Tuning a minibinder against a retroviral aspartyl protease

The starting design was a 67-residue minibinder with no reliably modelled position on its target, a retroviral aspartyl protease from Chamaesiphon (possibly one domain of it). All structures and binding outcomes here were computed, and none was measured in an experiment.

Target sequence: MFHFKYVDLGAGLPPAPIVMLTVYPPEWERATTGELCYSCTAFLDTGSDCTLLPLEAISVLNLTTFKANAAIVGVGGGQMQGLGCYVDLGIGTRHFAAIRAYACGLENLNGHAIIGRDVLNQCLVEFDGLVGEVRL

Starting binder: MKKGERYLLKIDEGSENGVYPSNKLPIGETLIEVLEVKEYSITVKLENGEIVKLPDDEYIRKELTKL

Co-folded model of the target and the binder:
Amino acid sequence: MFHFKYVDLGAGLPPAPIVMLTVYPPEWERATTGELCYSCTAFLDTGSDCTLLPLEAISVLNLTTFKANAAIVGVGGGQMQGLGCYVDLGIGTRHFAAIRAYACGLENLNGHAIIGRDVLNQCLVEFDGLVGEVRL
Amino acid sequence: MKKGERYLLKIDEGSENGVYPSNKLPIGETLIEVLEVKEYSITVKLENGEIVKLPDDEYIRKELTKL
């Protein structure tokens, strides 16, 4: 398993399971793009049904998009509309293929992508708050 | 699904103006022939000979009707 230390958010907030995420075009869009990737930080969020990416990922990777009514249900219970896209994702040594993700502005993401249960349910994830690390 | 099978792909208003996956697949029904099935994608040929790759997931599969 690869591990990430929890990130200190400051302002009296508890440390958080924020990981390095690499975003790639899906395999069927890679024929002309070569080795393009987009790197960002991402919150591992079991409270999210789906994965949310910064809009910048779309332009950097030249992704095909579609409009979607994403039913993104977090702790706040809100829904949002965003641009749908398919991506591959890298987290540590793991690769997740053909993720149907949604992109929105960083102001709506509070600076981090969100990795939802669409990804987290594909592997064993250990959230270890005693030592402040997440392993997958 | 296997190579040589033909399907009708329906793209409706839920996909919002037929932009998924491209302008080659407008809102409405498009006849496709399967050329290759991979774990996460399918490659299809349109009647005009153009080759298009599609994700292979529940969202696409529910829009296919076998001919």

The first step, V19P with K53S, gave a better predicted binder and became the working design, on which the next swaps were made. The binder now had a defined pose, with its Ser53, on the fourth strand, against the target's Trp28. Its Pro19 made no lasting contact but may have stiffened its loop. Neither swap could be credited alone.

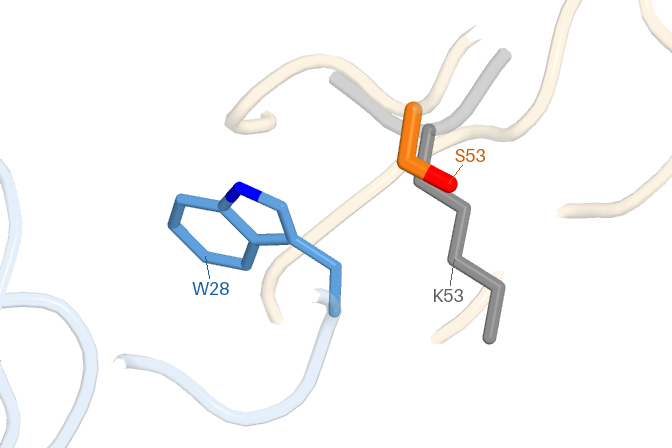
K53S beside the target's Trp28, with the old side chain gray, the new one orange and target residues blue. Only one of the repeated predictions is pictured each time, with dashes for its possible hydrogen bonds; the discussion ignores those that don't recur across predictions.

Step 2 combined D12E, P19Y, I51V and S53K, and predicted binding was about the same. The binder's Tyr19 lay against the target's Phe66 and Lys67, and its Glu16 gained a hydrogen bond to the target's Tyr102. Lysine at 53 met Trp28 as serine had, suggesting some tolerance there, while positions 12 and 51 stayed out of contact. The swaps were not kept.

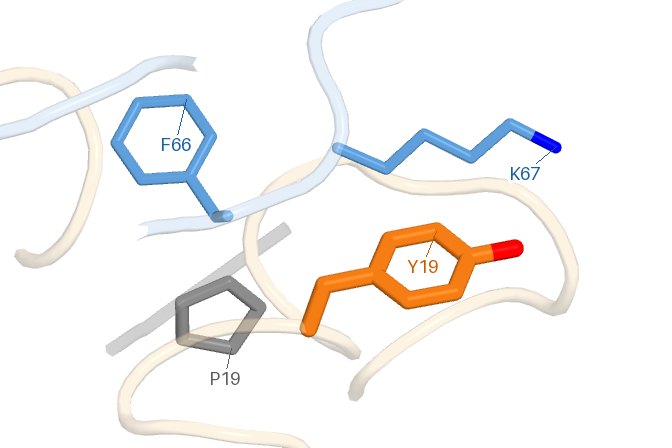
P19Y with the target's Phe66 and Lys67, the old binder laid onto the new pose.

With Y20F, P55I and Y59M, step 3 produced a far poorer predicted binder that could not be placed reliably. The binder's Tyr20 had rested on the target's Phe66 and Tyr86, its Pro55 on Trp28 and Tyr86, and its helical Tyr59 on Arg100. Proline fits well against aromatic faces, and tyrosine can stack with arginine, so several useful contacts may have gone together.

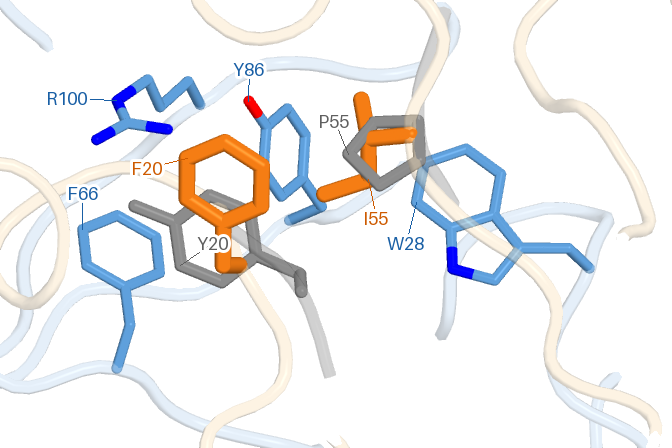
Y20F and P55I laid onto the earlier pose, with the target's Trp28, Phe66, Tyr86 and Arg100.

Step 4 tried Y20M, S22I and P55F, also a much poorer predicted binder. No dependable pose remained. The binder's Ser22 had only grazed the target's Thr64 and Thr65, so the better-engaged Tyr20 and Pro55 were the likelier losses. Hydrophobic character alone did not seem to replace their shapes.

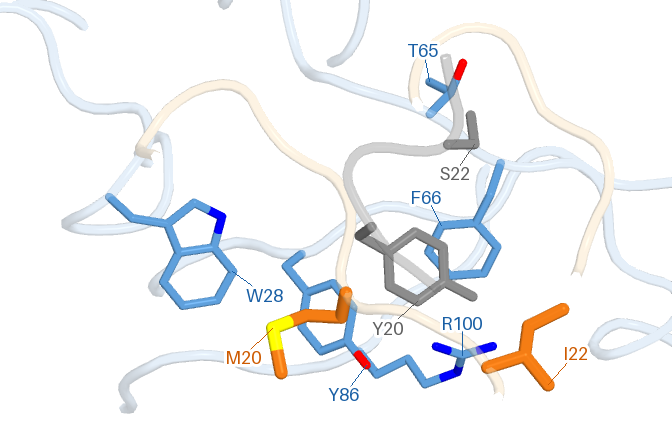
Y20M and S22I near the target's Trp28, Thr65, Phe66, Tyr86 and Arg100.

Y40F and P55E, in step 5, made a far poorer predicted binder. The binder's Tyr40 had covered the target's Ala97 and Ala98, and phenylalanine kept its ring but lacked the hydroxyl. Glutamate at 55 brought a charge to an aromatic patch, plausibly the greater disturbance. The pose became uncertain.

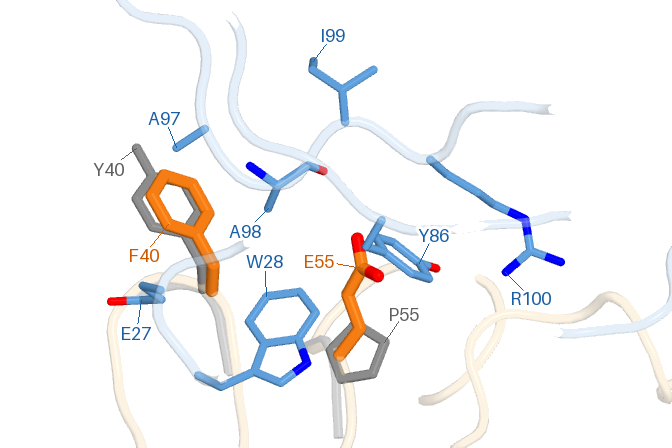
Y40F and P55E laid onto the earlier pose, with target residues including Trp28, Tyr86, Ala97 and Ala98.

Step 6 brought G18A, Y40H, I60V and E63D, and the result was a better predicted binder. The binder's smaller His40 touched only Ala98 of the two target alanines. Its Ala18 brushed Phe66 as glycine had, and helix positions 60 and 63 made no steady contact. The pose shifted, and the binder's Glu16 left the target's Asn69 for Lys67, gaining packing, a salt bridge and a backbone-to-backbone hydrogen bond. That attachment may explain the gain. All four swaps entered the working design.

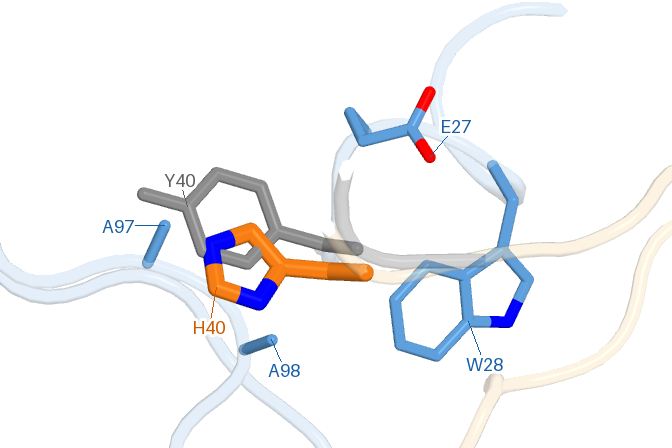
Y40H near the target's Glu27, Trp28, Ala97 and Ala98.

D57M and Y59R followed in step 7, giving a far poorer predicted binder with no settled pose. The binder's Asp57 had packed against and hydrogen-bonded to the target's Tyr86, a polar role that suits methionine poorly. Arginine at 59 set a positive charge where tyrosine had met the target's Arg100, inviting repulsion. Either could have been responsible.

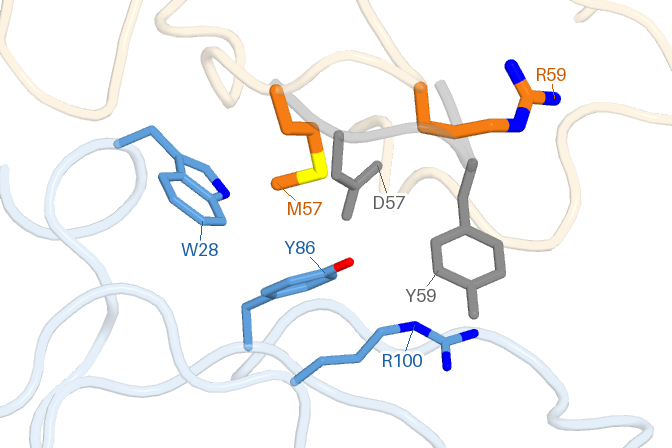
D57M and Y59R with the target's Trp28, Tyr86 and Arg100.

Step 8, with N17I, I27E, L31I and S53P, was a poorer predicted binder. The binder's Ile17 lost the backbone hydrogen bond that Asn17 had made to the target's Arg100. Its Glu16 bonded to Arg100 instead and gave up Lys67, which may have been an unfavorable exchange. Pro53 still met the target's Trp28, and binder positions 27 and 31 remained out of contact.

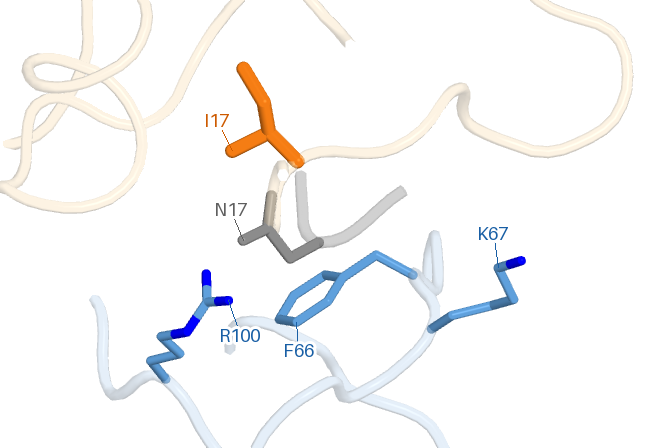
N17I near the target's Phe66, Lys67 and Arg100.

In step 9, N17H and P55G yielded a poorer predicted binder. The binder's His17 kept the bond to the target's Arg100, packed on Lys67 and Asn69, and hydrogen-bonded to the Lys67 backbone. Its Gly55, however, lost Tyr86 and scarcely reached Trp28. Removing the proline ring probably cost more than the histidine added.

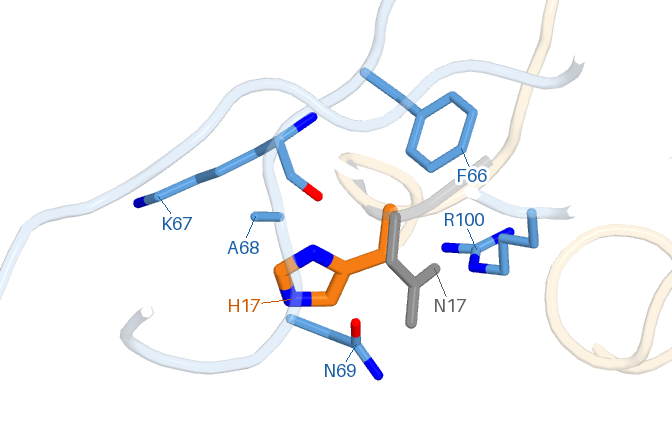
N17H with the target's Phe66, Lys67, Ala68, Asn69 and Arg100.

Step 10 paired P26S with D56N and gave a better predicted binder, which became the working design. Neither loop position held a steady target contact before or after, so the contacts did not explain the gain.

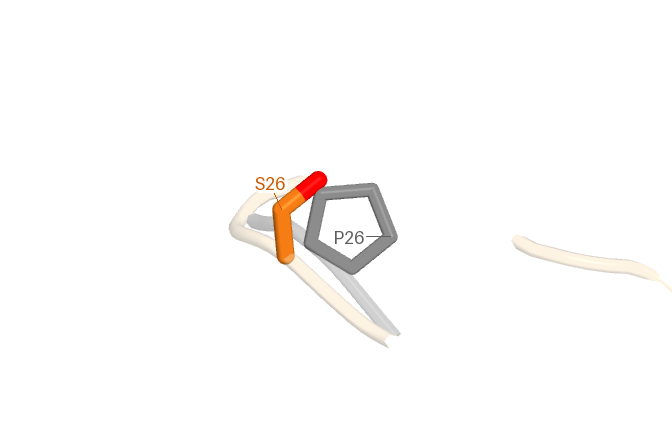
P26S, with no target residue close enough to be drawn.

E16M, P55L, D57Y and Y59H made step 11 a much poorer predicted binder. Methionine could not reproduce the salt bridge from the binder's Glu16 to the target's Lys67, and the other swaps altered the residues facing Trp28, Tyr86 and Arg100. The pose was no longer reliable, and the cause could not be narrowed down.

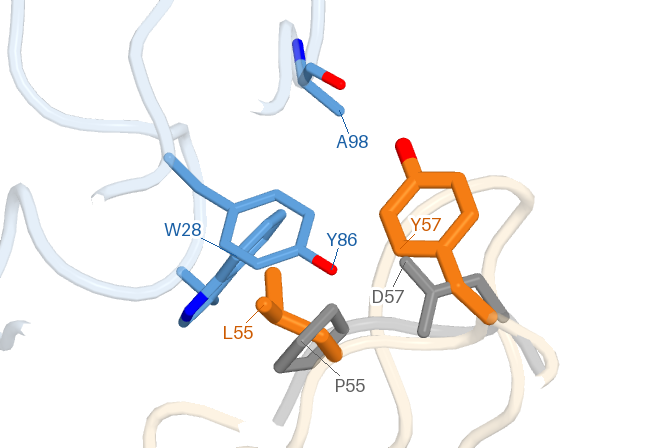
P55L and D57Y laid onto the earlier pose, with the target's Trp28, Tyr86 and Ala98.

Step 12 introduced N23D, V44I and R61Y, producing a better predicted binder. None of these positions made steady target contact, so the effect was presumably indirect. The binder's Ser15 now packed on the target's Lys67. Its Glu16 traded packing and a salt bridge there for packing on Ala68 and a hydrogen bond to the Asn69 backbone, while its Pro19 left Phe66. All three swaps were carried forward.

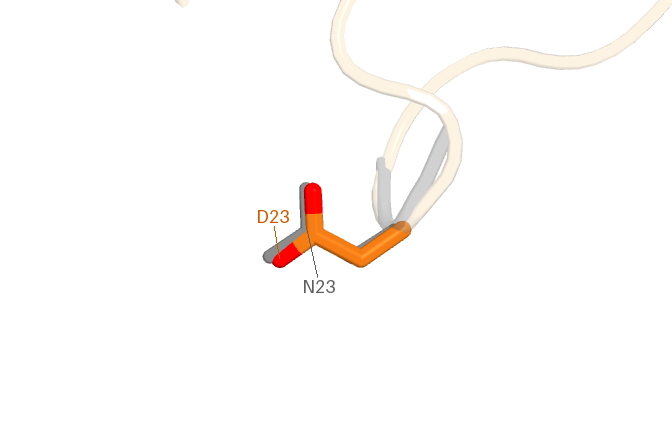
N23D, with no target residue near enough to appear.

For step 13, N17L, H40L, P55M and Y59E gave a far poorer predicted binder without a dependable pose. The binder's His40 had by now lain against both Ala97 and Ala98 of the target, and its Asn17 and Tyr59 against Arg100. Glutamate at 59 might have paired with that arginine, but any benefit did not offset the combined changes, including the loss of Pro55.

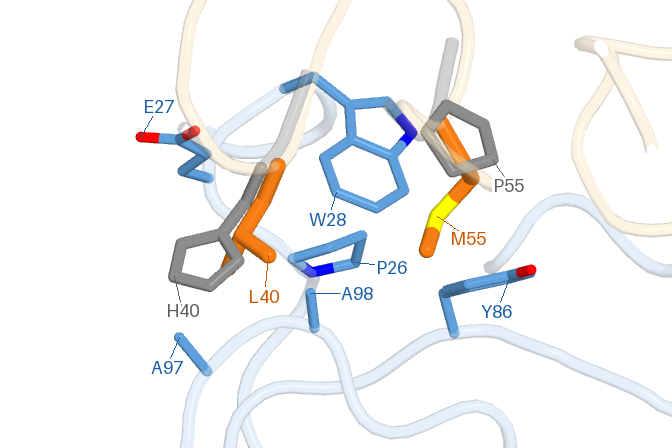
H40L and P55M laid onto the earlier pose, with target residues including Trp28, Tyr86, Ala97 and Ala98.

Step 14, P19N with P55T, was a far poorer predicted binder. The binder's Pro19 had sat on the target's Thr64 and Tyr86, and its Pro55 on Trp28 and Tyr86. Both rings around Tyr86 thus gave way to more flexible, polar residues, which may be why the pose became uncertain.

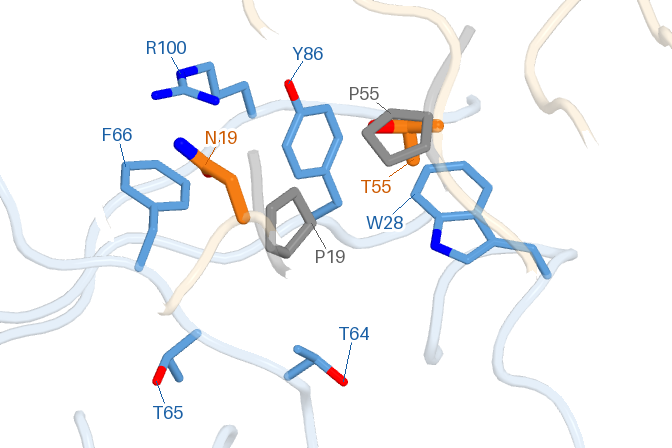
P55T and P19N laid onto the earlier pose, with target residues including Trp28, Thr64 and Tyr86.

E13D and P19E in step 15 resulted in a much poorer predicted binder. The binder's Glu13 had formed a salt bridge with the target's Lys67, which the shorter aspartate did not keep. The pose shifted, and Glu19 left the target's Thr64 and Tyr86 for Asn69 and Arg100. The binder's Ser15 and Glu16 lost their hold on Lys67 and Ala68. New contacts, from the binder's Pro21 to Tyr86 and its Lys38 to Glu27, apparently did not compensate.

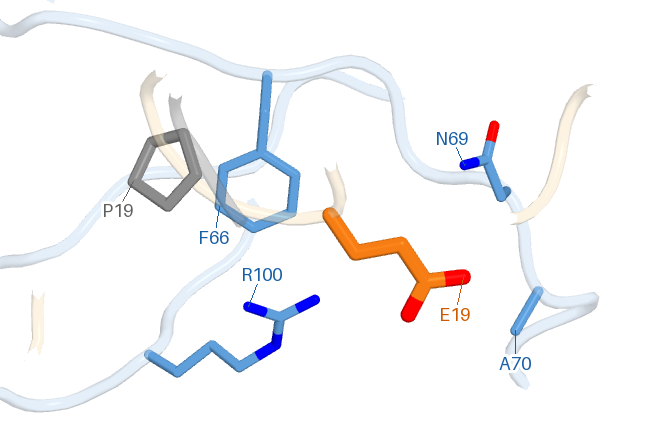
P19E near the target's Phe66, Asn69, Ala70 and Arg100, the old binder laid onto the new pose.

Step 16 combined E13I, P21K and H40A into a far poorer predicted binder with no reliable placement. Isoleucine removed the charge that paired with the target's Lys67, and alanine offered little to cover Ala97 and Ala98. The binder's Pro21 had only skimmed the target's Thr64, though it may have shaped its own loop.

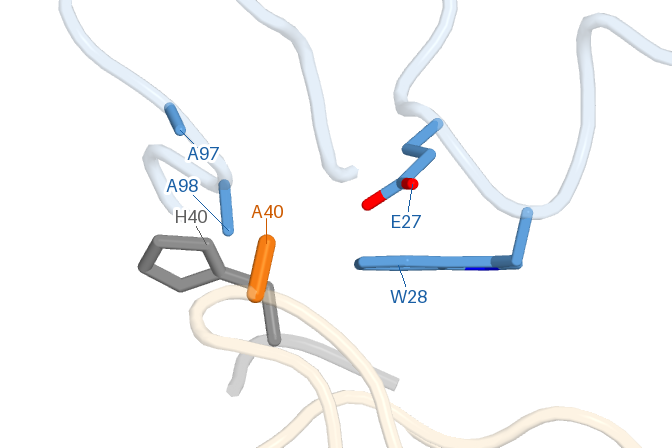
H40A near the target's Glu27, Trp28, Ala97 and Ala98.

With E13Q, N17F and P19V, step 17 was a far poorer predicted binder. The binder's Phe17 retained the backbone bond to the target's Arg100, and its Val19 packed on Thr64, Phe66 and Tyr86. Neutral Gln13, however, lost Lys67, and the binder's Ser15 and Glu16 again let go of Lys67 and Ala68. Extra hydrophobic packing seemed no substitute for that network.

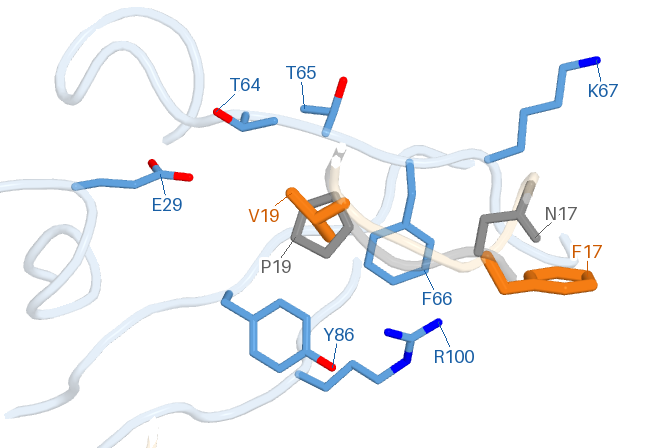
P19V and N17F with target residues including Thr64, Phe66, Lys67, Tyr86 and Arg100.

The best design was the one from step 12, a far better predicted binder than the start, with a confidently modelled interface. It carried G18A, V19P, N23D, P26S, Y40H, V44I, K53S, D56N, I60V, R61Y and E63D.

Final binder: MKKGERYLLKIDEGSENAPYPSDKLSIGETLIEVLEVKEHSITIKLENGEIVSLPNDEYVYKDLTKL

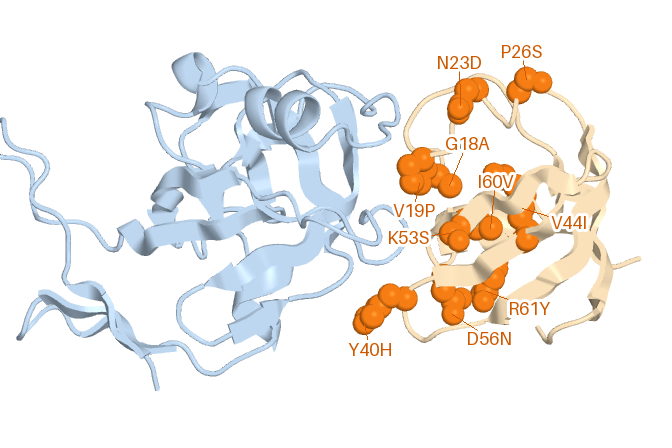
The final complex, with the target pale blue, the binder pale orange and side chains that differ from the start as orange spheres.

Because swaps always came in groups, preferences at single positions remain inferences. On the target's aromatic patch, the predictions favor compact packing: binder Pro55 against Trp28 and Tyr86, Pro19 against Thr64 and Tyr86, and Asp57 hydrogen-bonded to Tyr86. Binder Ser41 and Ser53 flanked Trp28, the former also bonding to Glu27. Histidine or tyrosine at binder position 40 suited Ala97 and Ala98, and Tyr59 suited Arg100.

Along the target's Lys67 to Asn69 loop, the predictions favor a polar, acidic partner. Binder Glu13 supplied the charge and reach for Lys67, and Ser15 hydrogen-bonded to Asn69. Glu16 linked that loop's backbone to the target's Arg100 and Tyr102, while Asn17 held Arg100 through its own backbone. The predictions argue against shortening or neutralizing Glu13, loosening the backbone bond between Glu16 and Lys67, or replacing Tyr20, Pro55, Asp57 or Tyr59, since every variant that did so was a poorer predicted binder.